Designing a minibinder against an alphaproteobacterial recombinase

The chemical problem at this site is one of mixed character. The target, a recombinase family protein from Alphaproteobacteria (possibly just one domain of it), presents nonpolar side chains among charged residues and loops. A partner has to cover the greasy surface without stranding polar groups away from water.

Target sequence: MIIGVARTSTLEQVAGLEAQVRQLEEYGCERVYQEQVSSVGERVKLEEALGSLRADDKLVVTKLDRLARSVQHLGQIIDRVNSAGASLVILDMGGTAVDTSNATGKLILNVMSSVSQFEREMMLERQT

The starting binder, 90 residues long: GEEEEEEEGESAEERELKRILRHVLRWLMRLMRKQMPPLKRMIAELEEELEDDDDDDEEEEEEELEELKMDLKRYKQMMDQFEKMVEALQ

Structure prediction before any mutation:
Amino acid sequence: MIIGVARTSTLEQVAGLEAQVRQLEEYGCERVYQEQVSSVGERVKLEEALGSLRADDKLVVTKLDRLARSVQHLGQIIDRVNSAGASLVILDMGGTAVDTSNATGKLILNVMSSVSQFEREMMLERQT
Amino acid sequence: GEEEEEEEGESAEERELKRILRHVLRWLMRLMRKQMPPLKRMIAELEEELEDDDDDDEEEEEEELEELKMDLKRYKQMMDQFEKMVEALQ
């Protein structure tokens, strides 16, 4: 299944959310989870989308900014996508689409995972 | 100029990959940079609380301050490494 996620902040216009939904539908998303949440609000729809992932599914966002709010959050999302056996698609990564099911996308995924692991290790050293 | 310099010896696929990698690294740097102003503020506030006084929890505050400074230093180091990687990707 191809599953889209759309998000705007409560400070953005609803038209931006509608534009994301259209882009996701044009790509071929069969289901689109959408939400309008503050930068600190719970990502209820994102959690539903992640919980619905099965093997060979694709989780699709228009930009990375619509997926994760922090490096730590990004790492948690990547872990869940990988654990489900799914792949991540970003429609606009500097002017081109990236799909983590192919070689280029896997390289990008590894870079992001490495940074999230670095931040996690830094936080663990802080606790003691 | 050598004809094997990056421009002549680089495929369209290699240029696209470099562009994507630079984009991701810069995006990650923006996320990390957002953590620095709140951290700097916490450091400044704790330094102000550690002025000379008779508070019994001074040692705990000094330890917390050092931890916050270490976090800030690590963010700066990581961003410096990413800038070097972006430059290497040209």

All structures and binding outcomes here come from computational prediction, and none is measured in an assay. Each trial mutates the incumbent, the best design so far, and is compared with it. Mutations always refer to the binder.

Trial 1. F82L changes a phenylalanine in the binder's second helix, whose contacts are unknown because the starting design cannot be placed reliably on the target. The mutant is predicted to bind far better and becomes the incumbent. Leu82 rests against the target's Val115. A smaller aliphatic side chain may let the helix settle, though this contact alone hardly explains so large a gain.

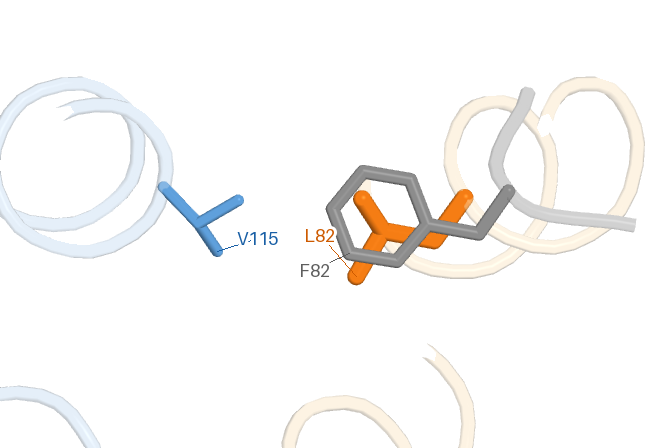
F82L beside the target's Val115, with the old side chain in gray, the new one in orange and target residues in blue. Here and below, any dashes link polar atoms that lie close in one sampled model; the discussion ignores those that don't recur across predictions.

Trial 2. Q35D replaces a first-helix glutamine that only grazes the target's Ser70. Predicted binding is reduced, and the incumbent stays. Asp35 lies close to the target's Glu119, so repulsion between carboxylates is a plausible cost in this pose. The binder's Asp71 and Arg74 also lose their packing on the target's Met123.

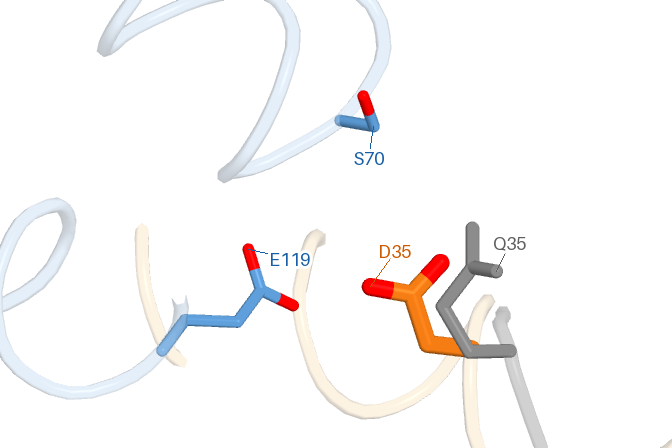
Q35D with the target's Ser70 and Glu119.

Trial 3. R74K alters a second-helix arginine that lies against the target's Met122, Met123 and Glu125, hydrogen-bonding to the Met122 backbone and forming a salt bridge with Glu125. The calculation favors the mutation, and it is carried forward. Lys74 gives up the salt bridge but keeps both methionines and hydrogen-bonds to the backbone of Met122 and Glu125. Its compact amino group may suit those carbonyls better than a broad guanidinium does.

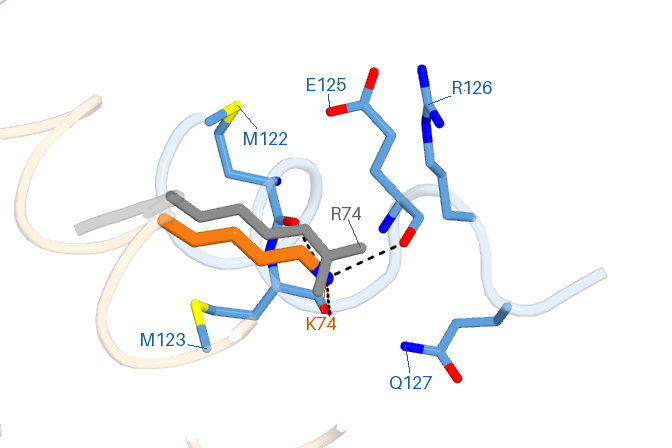
R74K with the target's Met122, Met123, Glu125, Arg126 and Gln127.

Trial 4. In E16T+L31H+E67R, the binder's Glu16 starts out brushing the target's Thr96, Leu31 covers the target's Arg69, Ser70 and Val71, and Glu67 has no lasting partner. The predicted effect is negative, so the set is dropped. Thr16 packs against Thr96, while Arg67 finds no partner either. His31 hydrogen-bonds to the Arg69 backbone and keeps Ser70 but leaves Val71. That loss of nonpolar cover may matter, although no mutation is isolated.

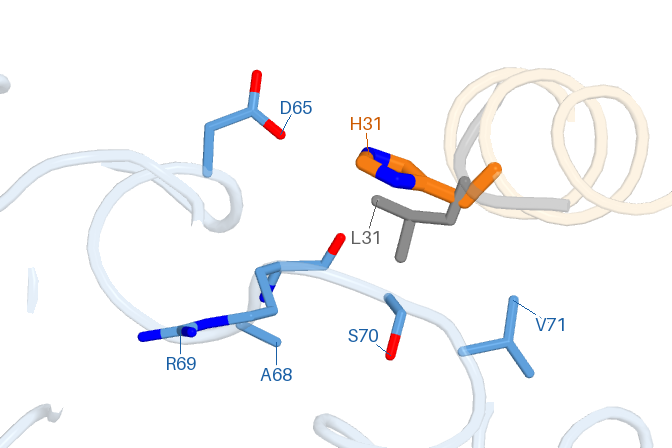
L31H with the target's Asp65, Ala68, Arg69, Ser70 and Val71.

Trial 5. I20Q changes a first-helix isoleucine seated against the target's Thr96 and Ile108. This design is predicted to bind far worse and is discarded. Gln20 touches the target's Met93 and hydrogen-bonds to Thr96, but leaves Ile108. The binder's second helix also loses packing on the target's Met123 and a hydrogen bond to the Met122 backbone. In this background, the new polar contact apparently cannot pay for the rearrangement.

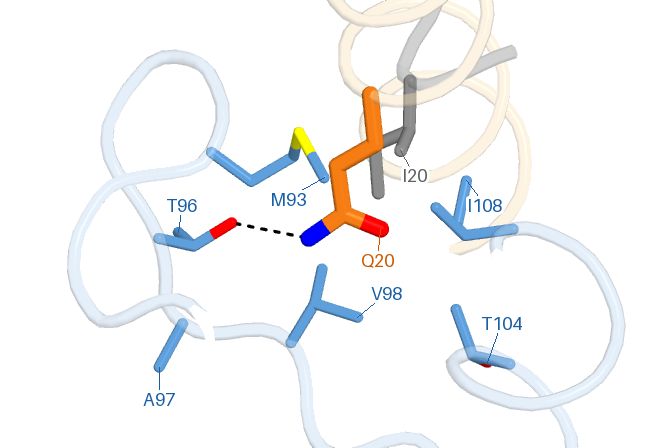
I20Q with the target's Met93, Thr96, Ala97, Val98, Thr104 and Ile108.

Trial 6. D71V substitutes a second-helix aspartate that leans on the target's Met123. The calculation strongly disfavors it, leaving the incumbent in place. The binder's Val71 packs on the target's Met122 instead, and first-helix contacts reshuffle, with His23 losing its hydrogen bond to the backbone of the target's Gly94. Valine against methionine is reasonable chemistry, so the local contact does not explain the result.

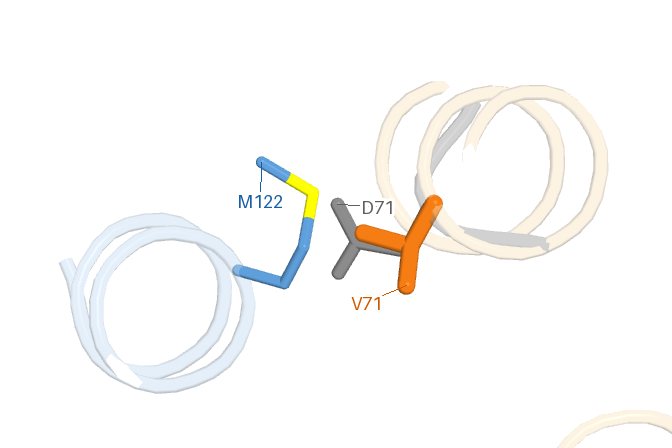
D71V near the target's Met122, with the old binder superimposed on the new pose.

Trial 7. E64R+E67R+D71V changes two second-helix glutamates that lack stable target contacts, along with the aspartate against the target's Met123. The combination is predicted to boost binding and takes over as incumbent. The pose shifts, and the binder's Val71 now lies against the target's Met122, Glu125 and Arg126. Arg67 packs on the target's Thr128 and hydrogen-bonds to its backbone, while Arg64 skims Arg126 and Thr128. Since D71V alone is disfavored, the arginine substitutions probably support a pose in which valine is useful.

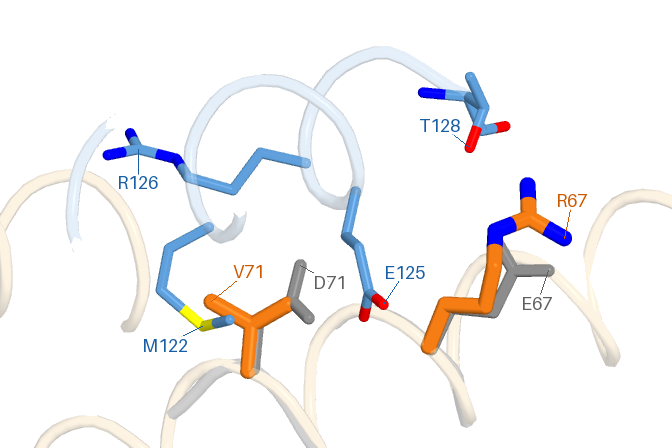
D71V and E67R with the target's Met122, Glu125, Arg126 and Thr128, the old binder superimposed on the new pose.

Trial 8. L31H+Q35D+M78F involves both helices. The binder's Leu31 covers the target's Arg69, Ser70 and Val71, Gln35 lightly touches the target's Glu119, Met123 and Arg126, and Met78 meets the target's Phe118. Predicted binding is essentially unchanged, and the incumbent remains. His31 again trades the target's Val71 for a hydrogen bond to the Arg69 backbone, Asp35 again approaches Glu119, and Phe78 reaches the target's Val115 as well as Phe118. Gains and losses may cancel, or this pose may simply tolerate the aspartate.

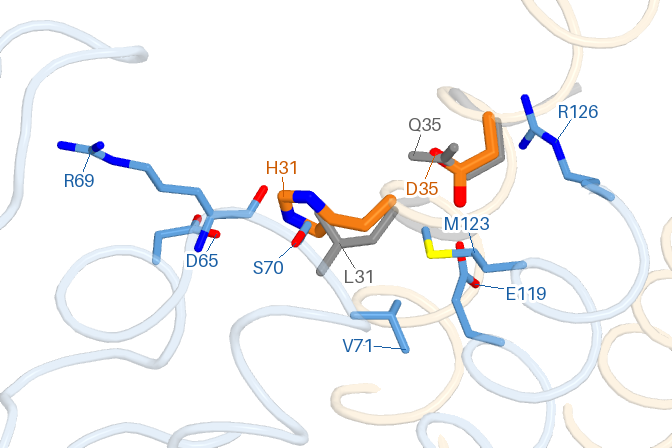
L31H and Q35D with the target's Asp65, Arg69, Ser70, Val71, Glu119, Met123 and Arg126.

Trial 9. Before R19Q+I20L+R64D, the binder's Arg19 lies on the target's Gly94, Ile20 nestles among the target's Met93, Thr96, Val98 and Ile108, and Arg64 skims the target's Arg126 and Thr128. The set is predicted to diminish binding and is not kept. Gln19 disengages, Leu20 keeps the loop residues but misses Ile108, and Asp64 only brushes Thr128. Thinner packing is a likely cause, though the mutations cannot be separated.

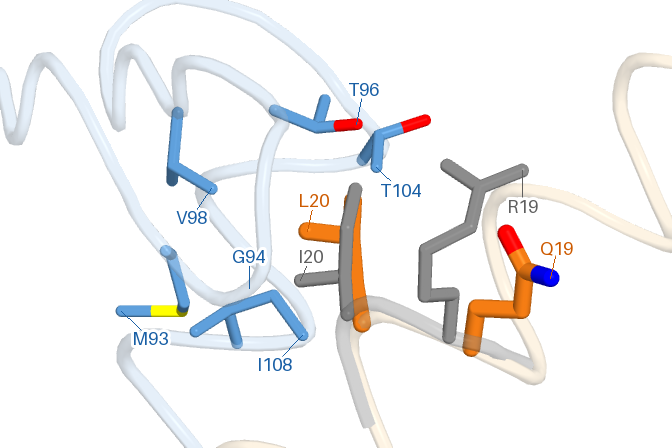
I20L and R19Q with the target's Met93, Gly94, Thr96, Val98, Thr104 and Ile108.

Trial 10. R30E+R64L+L68F changes the binder's Arg30, salt-bridged to the target's Asp65, together with Arg64, near the target's Arg126 and Thr128, and Leu68, packed against Arg126. The variant is predicted to bind worse, so the incumbent holds. Glu30 and the binder's Leu64 make no lasting contact, and Phe68 merely keeps Arg126. The binder's Trp27 also loses its hydrogen bond to Asp65, so weaker pairing with that aspartate may contribute.

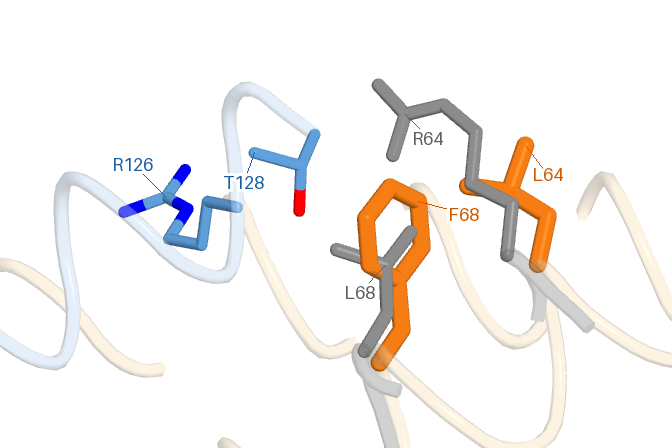
L68F and R64L with the target's Arg126 and Thr128.

Trial 11. R67I+L68G+V71I remodels the second helix, where Arg67 holds the target's Thr128, Leu68 lies on the target's Arg126, and the binder's Val71 meets Met122, Glu125 and Arg126 of the target. These mutations are disfavored by the calculation and dropped. Ile71 preserves the valine's contacts, but Ile67 cannot make the arginine's hydrogen bond and Gly68 loses touch with the target. Those losses, along with glycine's low helix propensity, could account for the decline.

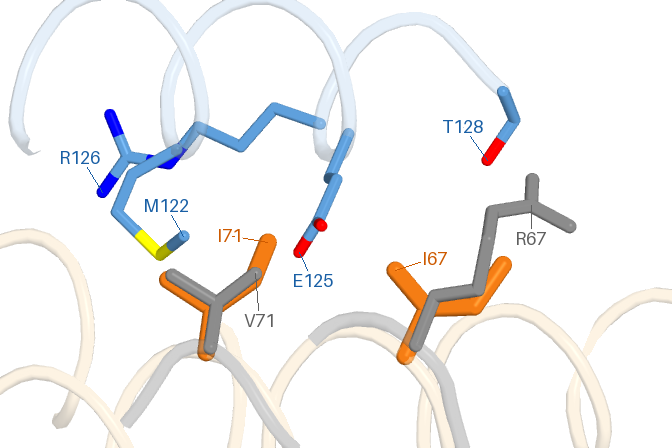
V71I and R67I with the target's Met122, Glu125, Arg126 and Thr128.

Trial 12. E16D shortens a first-helix glutamate that rests on the target's Thr96. The predicted effect is neutral, and glutamate stays. Asp16 no longer makes steady contact, which suggests that this peripheral packing contributes little.

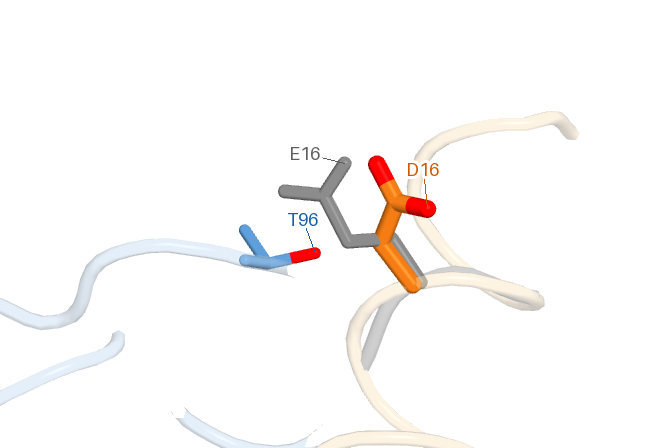
E16D with the target's Thr96.

Trial 13. Y75F removes the hydroxyl from a second-helix tyrosine that packs against the target's Phe118, Glu119 and Met122 and hydrogen-bonds to Glu119. Predicted binding is sharply reduced, and tyrosine is retained. Phe75 still covers Phe118 and Met122 but loses Glu119 entirely, and the binder's His23 loses its hydrogen bond to the target's Gly94 backbone. The hydroxyl probably both satisfies the carboxylate and helps fix the pose.

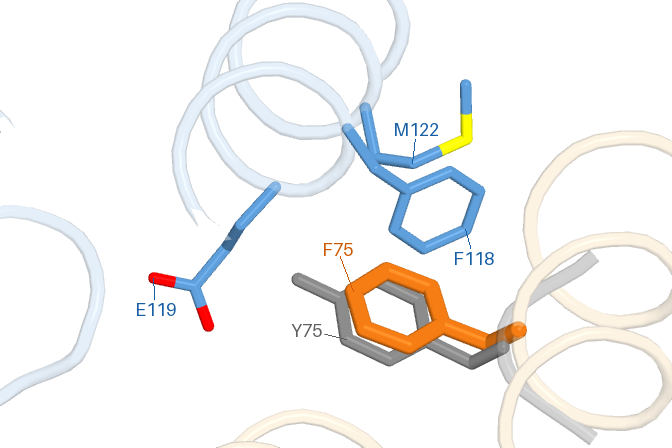
Y75F with the target's Phe118, Glu119 and Met122.

Trial 14. M32E replaces a first-helix methionine lying across the target's Val115 and Phe118. The predicted effect is strongly negative, and the incumbent is unchanged. Glu32 sits against the target's Val71 and Val115, close to Glu119, which also loses its packing with the binder's Tyr75. The carboxylate probably pays twice, for shedding water beside valines and for approaching another negative charge.

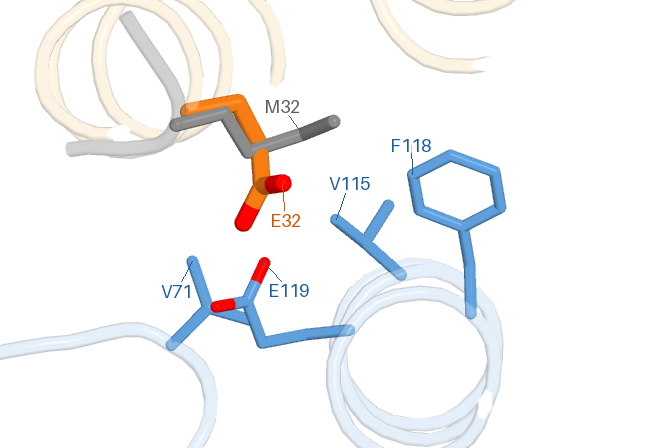
M32E with the target's Val71, Val115, Phe118 and Glu119.

Trial 15. E16M+L21I+R30K alters first-helix residues that respectively touch the target's Thr96, pack on its Ile108 and form a salt bridge with its Asp65. The variant is predicted to bind about as well as the incumbent and is not adopted. Met16 keeps Thr96, Ile21 only grazes the target's Leu107 and Ile108, and Lys30 only grazes Asp65. The Arg30 salt bridge therefore seems dispensable, at least in this combination.

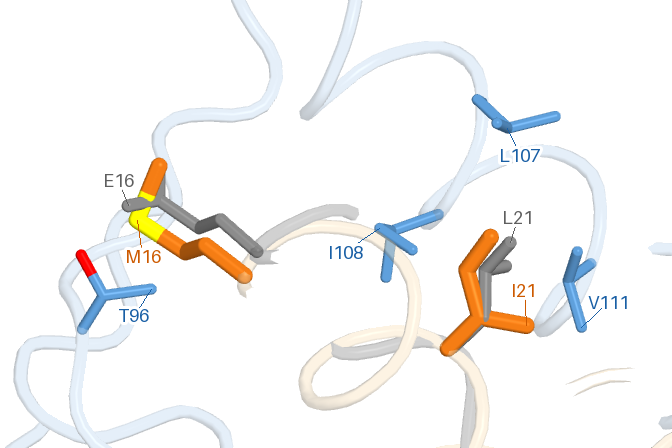
L21I and E16M with the target's Thr96, Leu107, Ile108 and Val111.

Trial 16. I20Q+M32L+M42E spans the first helix. Ile20 sits among the target's Met93, Thr96, Val98 and Ile108, Met32 covers the target's Val115 and Phe118, and Met42 just reaches the target's Arg126. Predicted binding is improved, making this the new incumbent. Gln20 packs on Met93 and Val98 and hydrogen-bonds to Thr96 and the backbone of the target's Ala97. Leu32 extends its cover to the target's Val71 and Glu119, and Glu42 forms a salt bridge with Arg126. Glutamine may be better satisfied here than in trial 5, or the other mutations may outweigh its cost.

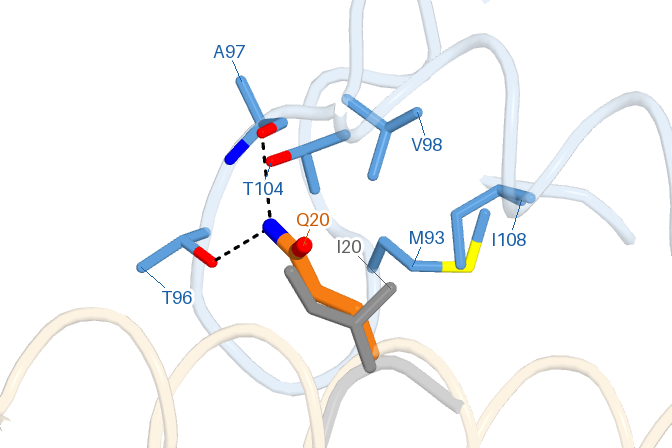
I20Q with the target's Met93, Thr96, Ala97, Val98, Thr104 and Ile108.

Trial 17. M78F puts an aromatic ring in place of the second-helix methionine against the target's Phe118. The calculation shows no real preference, so methionine stays. Phe78 adds the target's Val115, but the binder's Leu32 and Lys74 both lose Phe118. The ring seems to redistribute packing without improving it.

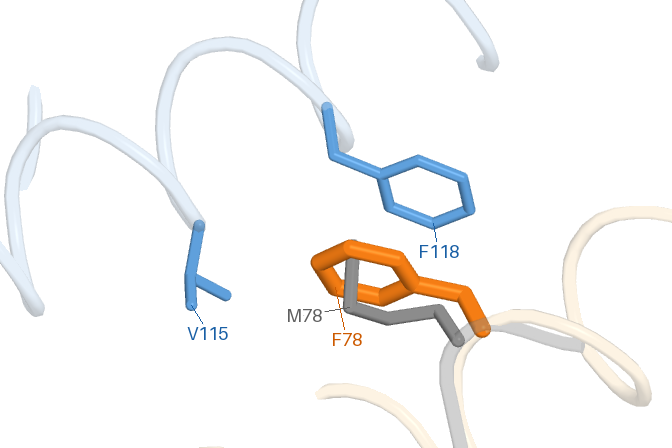
M78F with the target's Val115 and Phe118.

Trial 18. E16K reverses the charge of the first-helix residue resting on the target's Thr96. Predicted binding is about the same, and the incumbent stands. Lys16 packs on Thr96 as glutamate does, suggesting that charge matters little beside this neutral residue.

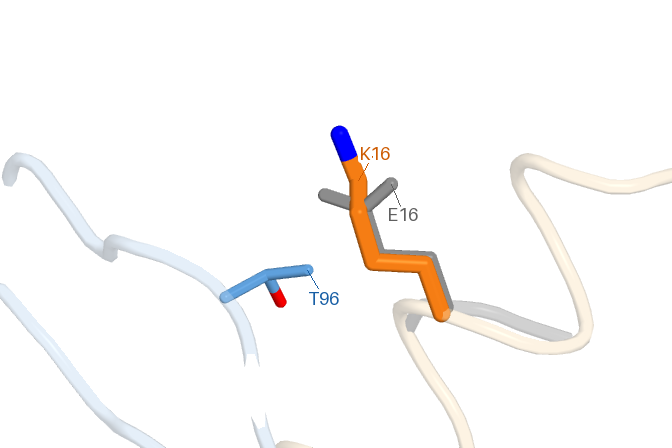
E16K with the target's Thr96.

The best design overall comes from trial 16 and carries I20Q+M32L+M42E+E64R+E67R+D71V+R74K+F82L. It is predicted to bind far better than the starting design, and its interface is modelled with confidence.

Final sequence: GEEEEEEEGESAEERELKRQLRHVLRWLMRLLRKQMPPLKREIAELEEELEDDDDDDEEEEEERLERLKMVLKKYKQMMDQLEKMVEALQ

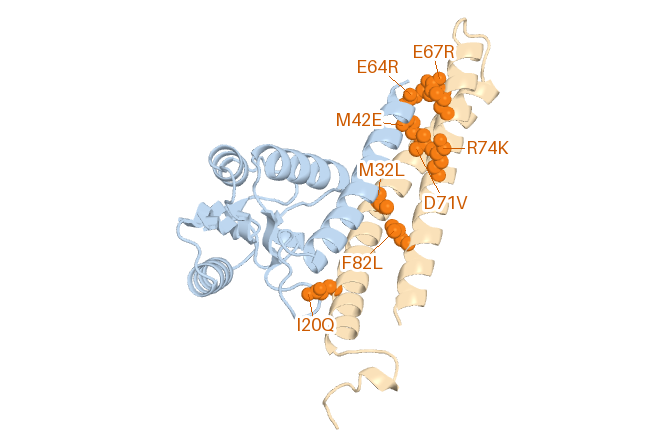
The final complex, with the target in pale blue, the binder in pale orange and side chains that differ from the start as orange spheres.

The predictions favor a nonpolar core with well-placed polar groups around it. On the binder's first helix, Leu17, Leu21, Val24, Leu28, Leu31 and Leu32 cover the target's Val71, Leu107, Ile108, Met112, Val115 and Phe118. The binder's Trp27 packs on the target's Leu64, Ala68 and Leu74 while hydrogen-bonding to Asp65. On the second helix, the clearest preference is for tyrosine at 75, with its ring on the target's Phe118 and Met122 and its hydroxyl on Glu119. Lysine is favored over arginine at 74, and methionine or phenylalanine serves at 78. Leucine is strongly favored over phenylalanine at 82, although it is not among the final contacts.

Around the target's Arg126 and Thr128, the favored arrangement has arginines at binder positions 64 and 67, leucines at 39 and 68, valine at 71 and glutamate at 42. At the other end, the binder's Gln20 hydrogen-bonds to the target's Thr96 and Ala97, while position 16 tolerates either charge. The calculations argue against removing the Tyr75 hydroxyl and against acids near the target's Glu119, strongly at binder position 32 and less consistently at 35. They also caution against taking D71V or I20Q in isolation, since each is strongly disfavored alone and appears in a favored design only alongside other mutations.